Biochemist: The target is a kinase from Anopheles: AGLEWPCIMDVKIGRRTWDPLATPEKRRAEEGKYKACRQRYGLCIPGFQFYAVRKGGALVRHGKDYGKRLTEDNIRDAFLLYLNATEDGRLSRTLLERFLADLRIIRDWARKQTTFRLYSSSVLLVYDAAQLGQCDDSALQRNTSLNASNGQTVAAPLAVKARMIDFAHAFPVDASEAGTVDDNYLQGVESLVGLFEQFLAAEGNVD

The starting nanobody, numbered sequentially along its chain, is: QVQLQESGGGLVQPGGSLRLSCAASGTDIKYNMMGWYRQAPGKERELVASIGYLDVTNYAESVEGRFTISRDNVKNTLYLQMNSLKPEDTAMYYCRDFYTDSWGQGTQVTVSS

Structural biologist: All structures here are computed models of the complex, and the binding outcomes are predictions drawn from them, not measurements.

Biochemist: The binder's V56, in CDR2, has no steady contact with the target. How does the V56I variant bind compared with the starting design?

Structural biologist: It is predicted to bind more tightly, so it becomes the incumbent, the best design so far and the base for further mutations. I56 just reaches the target's R111 and L186. Its extra carbon probably helps fill a gap beside their nonpolar parts.

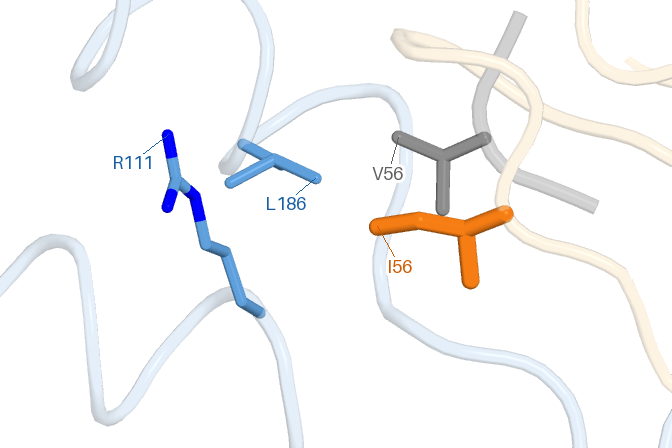
V56I beside target R111 and L186, with the old side chain gray, the new one orange and target residues blue. These views use one predicted model apiece and draw its polar contacts as dashes; the text goes by what most predictions agree on, which may be fewer bonds.

Biochemist: R96, in CDR3, forms a salt bridge with target E177. Is binding better after R96H, or not?

Structural biologist: No, the prediction is far worse, and R96 stays. The model cannot place the variant reliably. Histidine is shorter than arginine and mostly uncharged, so it likely cannot maintain the pairing with that glutamate.

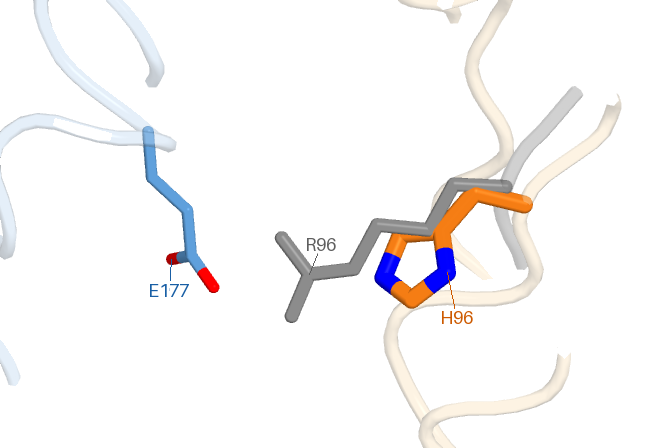
R96H in the binder, with target E177.

Biochemist: In CDR2, L54 rests against target E190, and N58 against target G179. If I introduce L54K+N58H, does binding go down?

Structural biologist: Yes, predicted binding drops, and neither mutation is kept. The binder's H58 hydrogen-bonds to the backbone of target G179 and lies against G179 and T180, but its K54 finds no lasting partner, despite the nearby glutamate. Losing the leucine's packing may be the cost, though the two effects cannot be separated.

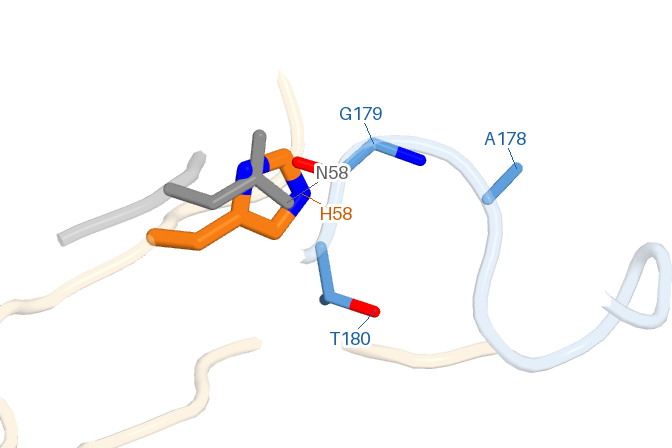
N58H in the binder, with target A178, G179 and T180.

Biochemist: In CDR3, F98 leans on target E177 and Y99 on target R15. How does F98Y+Y99R compare with the incumbent?

Structural biologist: It is predicted to bind far more weakly, with no dependable docking arrangement, so the incumbent stands. The new arginine may be repelled by target R15, or the added hydroxyl at 98 may fit poorly. Either could be responsible.

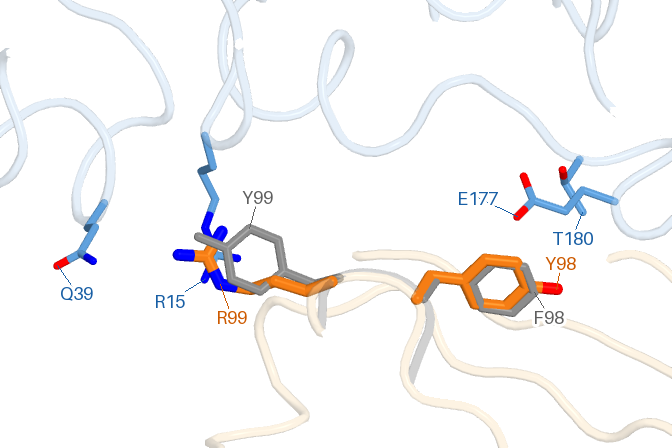
F98Y+Y99R laid onto the earlier design's pose, with target R15, Q39, E177 and T180.

Biochemist: The binder's I56 only brushes target R111 and L186. Is binding better after I56S?

Structural biologist: No, it's far worse in the prediction, and I56 stays. The variant's placement is too uncertain to read contacts from. A small polar serine presumably gives up nonpolar bulk that matters more than those light contacts suggest.

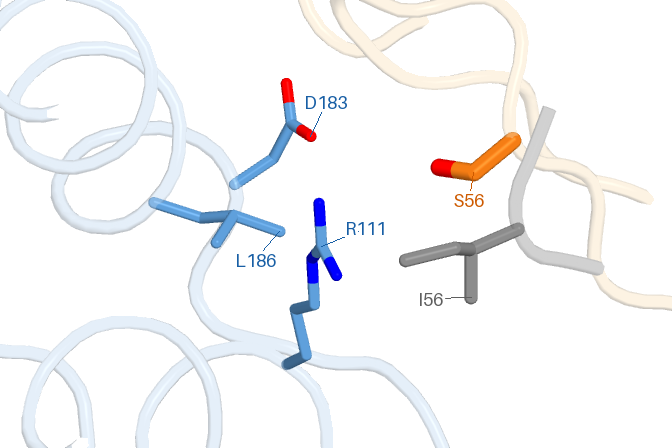
I56S in the binder, with target R111, D183 and L186.

Biochemist: In the incumbent's CDR1, the backbone of Y31 hydrogen-bonds to target Q187. If I introduce Y31Q, does binding go down?

Structural biologist: No, predicted binding goes up, and Y31Q joins the incumbent. The backbone of Q31 bonds to target R15 instead. The tyrosine makes that same bond in the starting design, however, so the contacts don't really explain the gain.

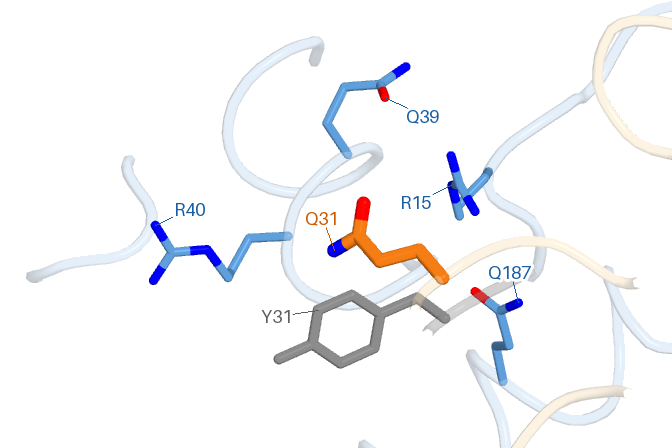
Y31Q in the binder, with target R15, Q39, R40 and Q187.

Biochemist: The binder's Y99 now lies against target R15 and hydrogen-bonds to target Q39. Describe how Y99N binds compared with the incumbent.

Structural biologist: Much more weakly, by prediction, so the tyrosine stays. No reliable bound arrangement emerges. Asparagine can form hydrogen bonds, but it probably lacks the reach and the broad face that tyrosine offers the arginine.

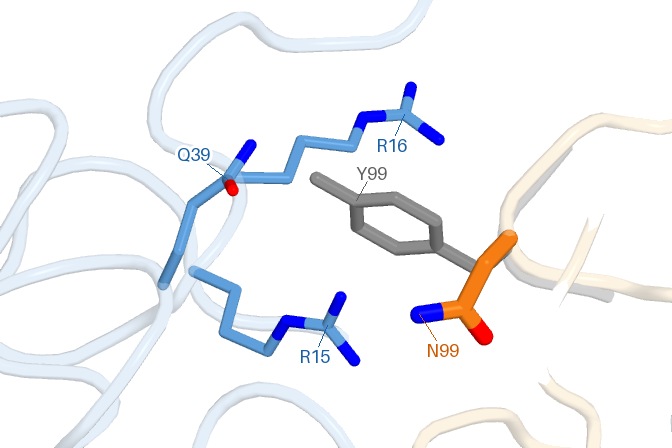
Y99N in the binder, with target R15, R16 and Q39.

Biochemist: Y99L replaces that same tyrosine, which touches target R15 and Q39, with a purely nonpolar side chain. Is binding better, or not?

Structural biologist: No, modelled binding is far worse, and the mutation is dropped. L99 still sits against target R15, but the hydrogen bond to Q39 is gone. Nonpolar contact alone seems insufficient, which points to the aromatic ring, its hydroxyl or both.

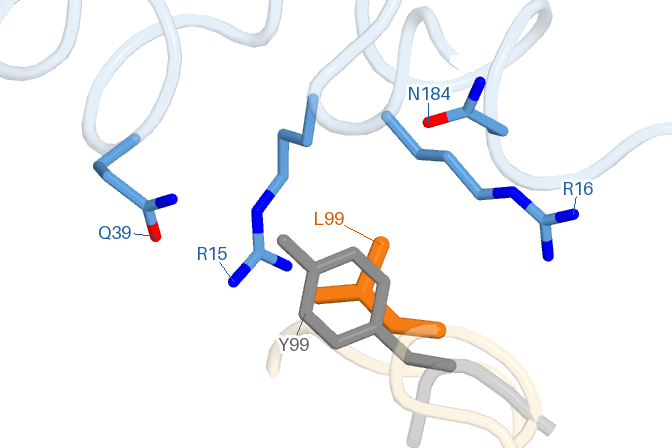
Y99L in the binder, with target R15, R16, Q39 and N184.

Biochemist: Next door, the binder's F98 presses against target E177. So if I introduce F98S, does binding go down?

Structural biologist: Yes, it is predicted to drop sharply, and the incumbent is unchanged. The model gives no trustworthy placement. Serine is probably too small to cover the glutamate's carbon chain, and may leave the salt bridge from binder R96 more exposed to water.

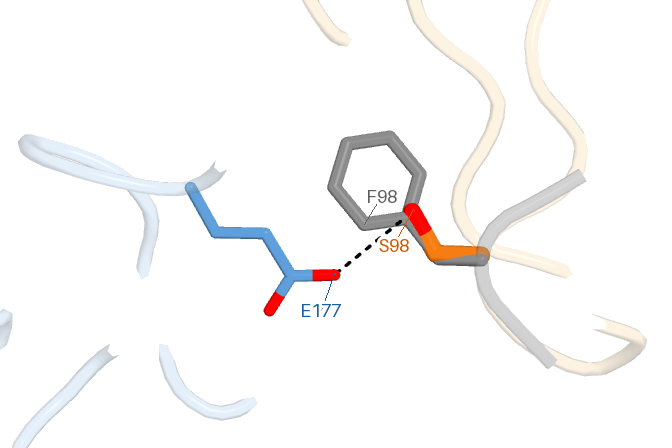
F98S in the binder, with target E177.

Biochemist: N32, in CDR1, hydrogen-bonds to target R15. How does the N32S variant compare?

Structural biologist: Its computed binding is far weaker, so N32 stays. S32 only grazes target R15, and a new contact between binder Y99 and target R16 doesn't compensate. Serine is likely too short to make the bond that the asparagine's amide provides.

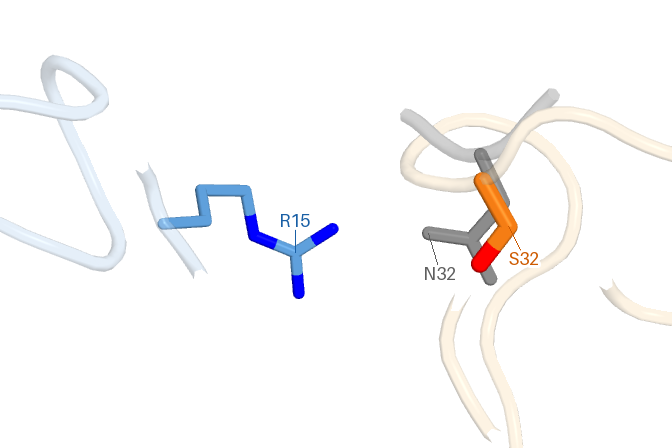
N32S in the binder, with target R15.

Biochemist: Also in CDR1, Q31 bonds through its backbone to target R15, while M33 lies against target T180 and D183. Is binding better after Q31R+M33Q?

Structural biologist: Better, yes, according to the prediction, and both are carried forward. The binder's R31 bonds through its backbone to target R15 and Q187, and through its side chain to the backbone of target Q39, although it brings a positive charge close to R15. The binder's Q33 bonds to the backbone of target V181 and still touches D183, while binder Y53 gains contact with target L186. The added hydrogen bonds plausibly outweigh the repulsion, but this pair alone cannot show which mutation helps.

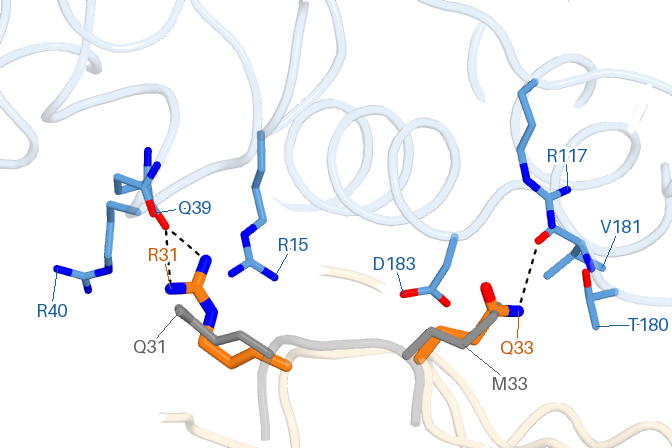
Q31R+M33Q in the binder, with target R15, Q39, R40, R117, T180, V181 and D183.

Biochemist: G52, in CDR2, scarcely reaches target D183, and binder F98 rests on target E177. If I introduce G52S+F98M, does binding go down?

Structural biologist: No, it is expected to go up, and this variant becomes the incumbent. S52 lightly touches target V181 and D183, while M98 covers both target E177 and T180. Elsewhere, binder Q33 adds a backbone bond to target D183, binder Y53 settles against that same aspartate, and binder L54 meets target L186. Flexible methionine may fit the target's loop better, or serine may adjust CDR2, so the credit stays with the pair.

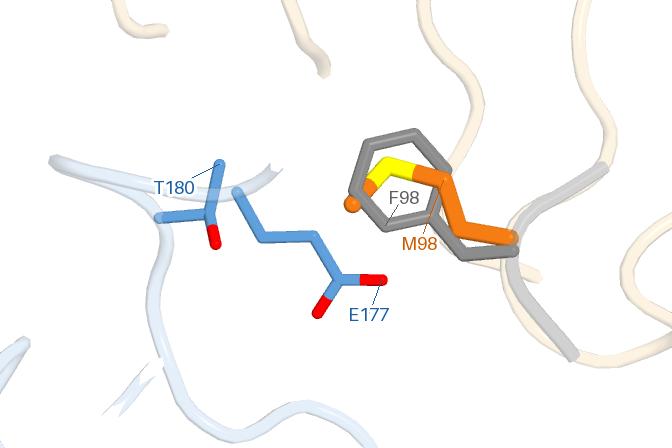
F98M in the binder, with target E177 and T180.

Biochemist: The binder's Q33 now bonds to the backbone of target V181, and holds target D183 by packing and through its own backbone. How does Q33H bind compared with the incumbent?

Structural biologist: More weakly in the model, so Q33 stays. H33 keeps the backbone bond to target D183 and lies against T180, V181 and D183, but the bond to V181 disappears, as does binder M98's contact with target T180. The rigid ring may suit this spot less well than a flexible chain.

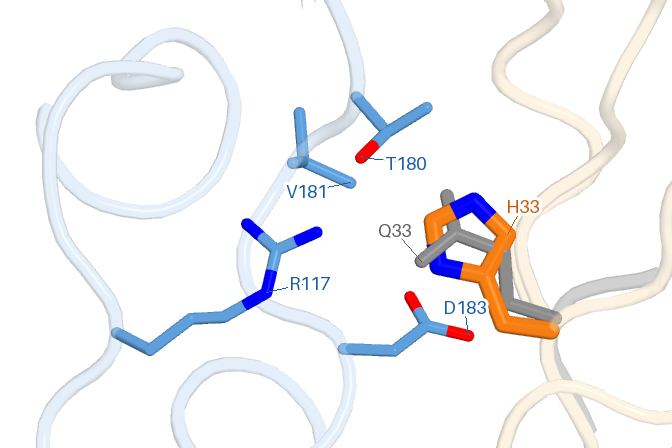
Q33H in the binder, with target R117, T180, V181 and D183.

Biochemist: The binder's Y53 spreads across target D183, L186, Q187 and E190, with its backbone bonded to D183, and binder I56 now sits against target R111. Is binding better after Y53H+I56D, or not?

Structural biologist: No, it's predicted to be worse, and neither is kept. H53 adds a side-chain hydrogen bond to target D183 but loses E190. D56 makes no steady contact, so the possible salt bridge with target R111 doesn't appear. Reduced packing at either position could account for the decline.

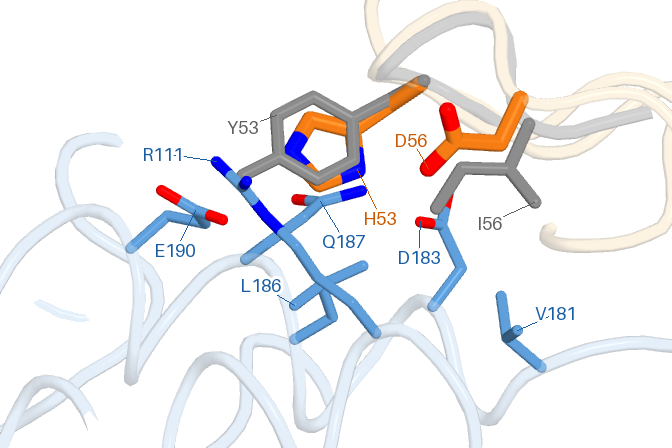
Y53H+I56D in the binder, with target R111, V181, D183, L186, Q187 and E190.

Biochemist: The binder's S52 skims target V181 and D183, and binder Y99 now rests on target R15 and R16. If I introduce S52G+Y99Q, does binding go down?

Structural biologist: Yes, computed binding drops, and the incumbent holds. G52 only brushes target D183, and Q99 trades both arginines for a hydrogen bond to target N184. Binder Y37 and N58 gain packing with target S176 and T180, respectively, but binder Y53, L54 and I56 lose theirs with target D183, L186 and R111. A cost for removing the tyrosine fits the other variants at 99, though the return to glycine may contribute.

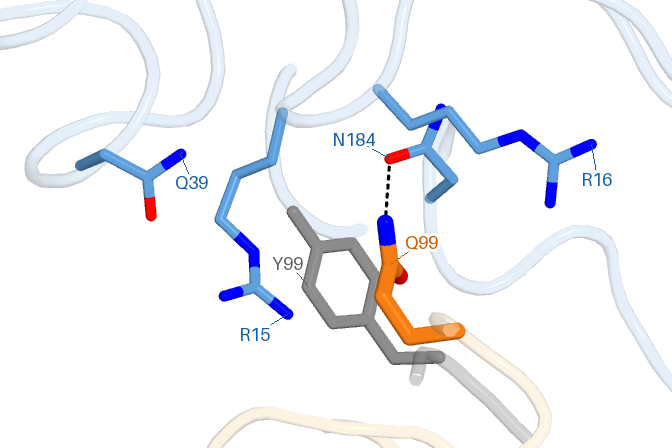
Y99Q in the binder, with target R15, R16, Q39 and N184.

Biochemist: S52T+I56H changes the binder's serine beside target V181 and D183, along with its isoleucine against target R111. How does that variant bind?

Structural biologist: Far more weakly than the incumbent, the model predicts, so both are discarded. T52 keeps the same light contacts, while H56 has no stable partner. Binder Y37 gains packing with target S176, but framework L47 loses target E177, and binder N58 loses both its bond to the backbone of target A178 and its contact with G179. Either new side chain might be nudging this face of the nanobody out of position.

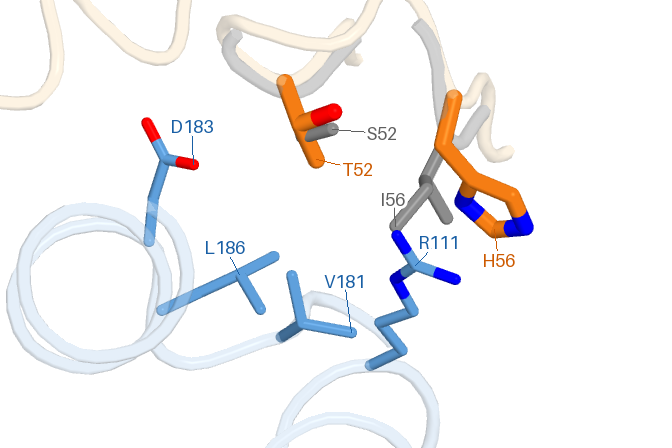
S52T+I56H in the binder, with target R111, V181, D183 and L186.

Biochemist: Q33M restores the binder's original methionine in place of the glutamine that engages target V181 and D183. Is binding better, or not?

Structural biologist: Not better; it's about unchanged in the prediction, and Q33 stays. M33 touches target T180, V181 and D183 and keeps the backbone bond to D183. The bond to V181 goes, as does binder M98's contact with target T180. Histidine shows the same losses, so those don't explain its poorer result, and shape or flexibility is likelier. The tie also suggests that Q31R drives the gain from Q31R+M33Q, although the surrounding design now differs.

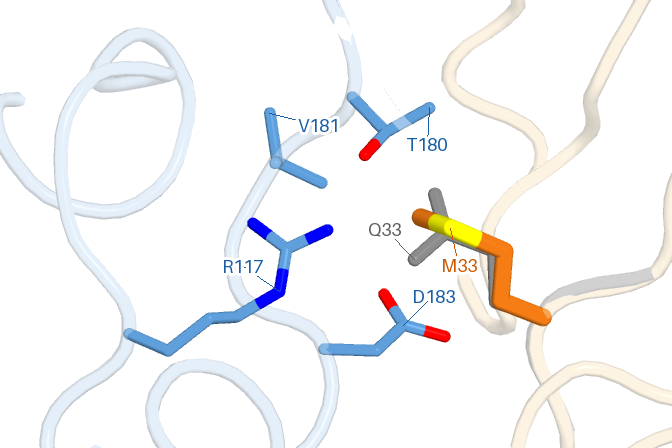
Q33M in the binder, with target R117, T180, V181 and D183.

Biochemist: Which design is best overall?

Structural biologist: Relative to the start, it carries Y31R+M33Q+G52S+V56I+F98M. It is predicted to bind far better, with a confidently modelled interface. Its sequence is: QVQLQESGGGLVQPGGSLRLSCAASGTDIKRNQMGWYRQAPGKERELVASISYLDITNYAESVEGRFTISRDNVKNTLYLQMNSLKPEDTAMYYCRDMYTDSWGQGTQVTVSS

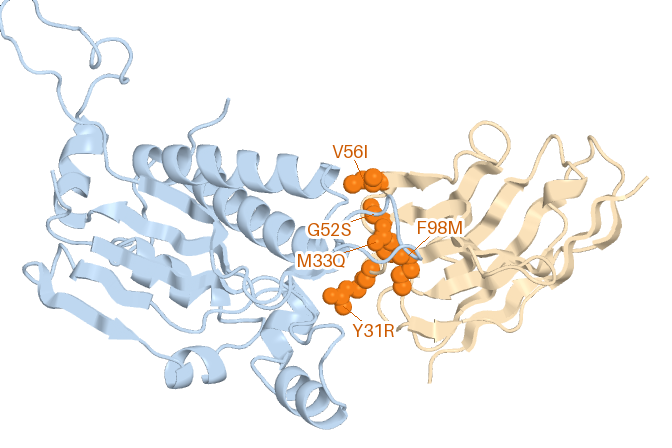
The whole final complex, with the target pale blue, the binder pale orange and side chains that differ from the start as orange spheres.

Biochemist: What does this target want from a binder?

Structural biologist: The predictions favor a binder that grips the target's stretch from S176 to E190 while also holding its R15. Around target E177, they favor binder R96 for the salt bridge and a sizeable nonpolar residue at 98, methionine in the best design. Toward target R15, they favor the amide of binder N32 and the aromatic side chain of Y99, with arginine accepted at 31 despite its charge.

Binder position 33 does best with a flexible chain, glutamine or methionine, beside target D183. In CDR2, the favored residues are isoleucine at 56 against target R111, Y53 and L54 across the target's helix around L186, and a small serine at 52, though the evidence for those last three comes from paired mutations.

The predictions argue against shortening the binder's side chains at 32, 96 or 99, putting serine at 98, or making 56 polar. They also caution against trading packing for an opposite charge: neither lysine at 54 nor aspartate at 56 forms a salt bridge in the models.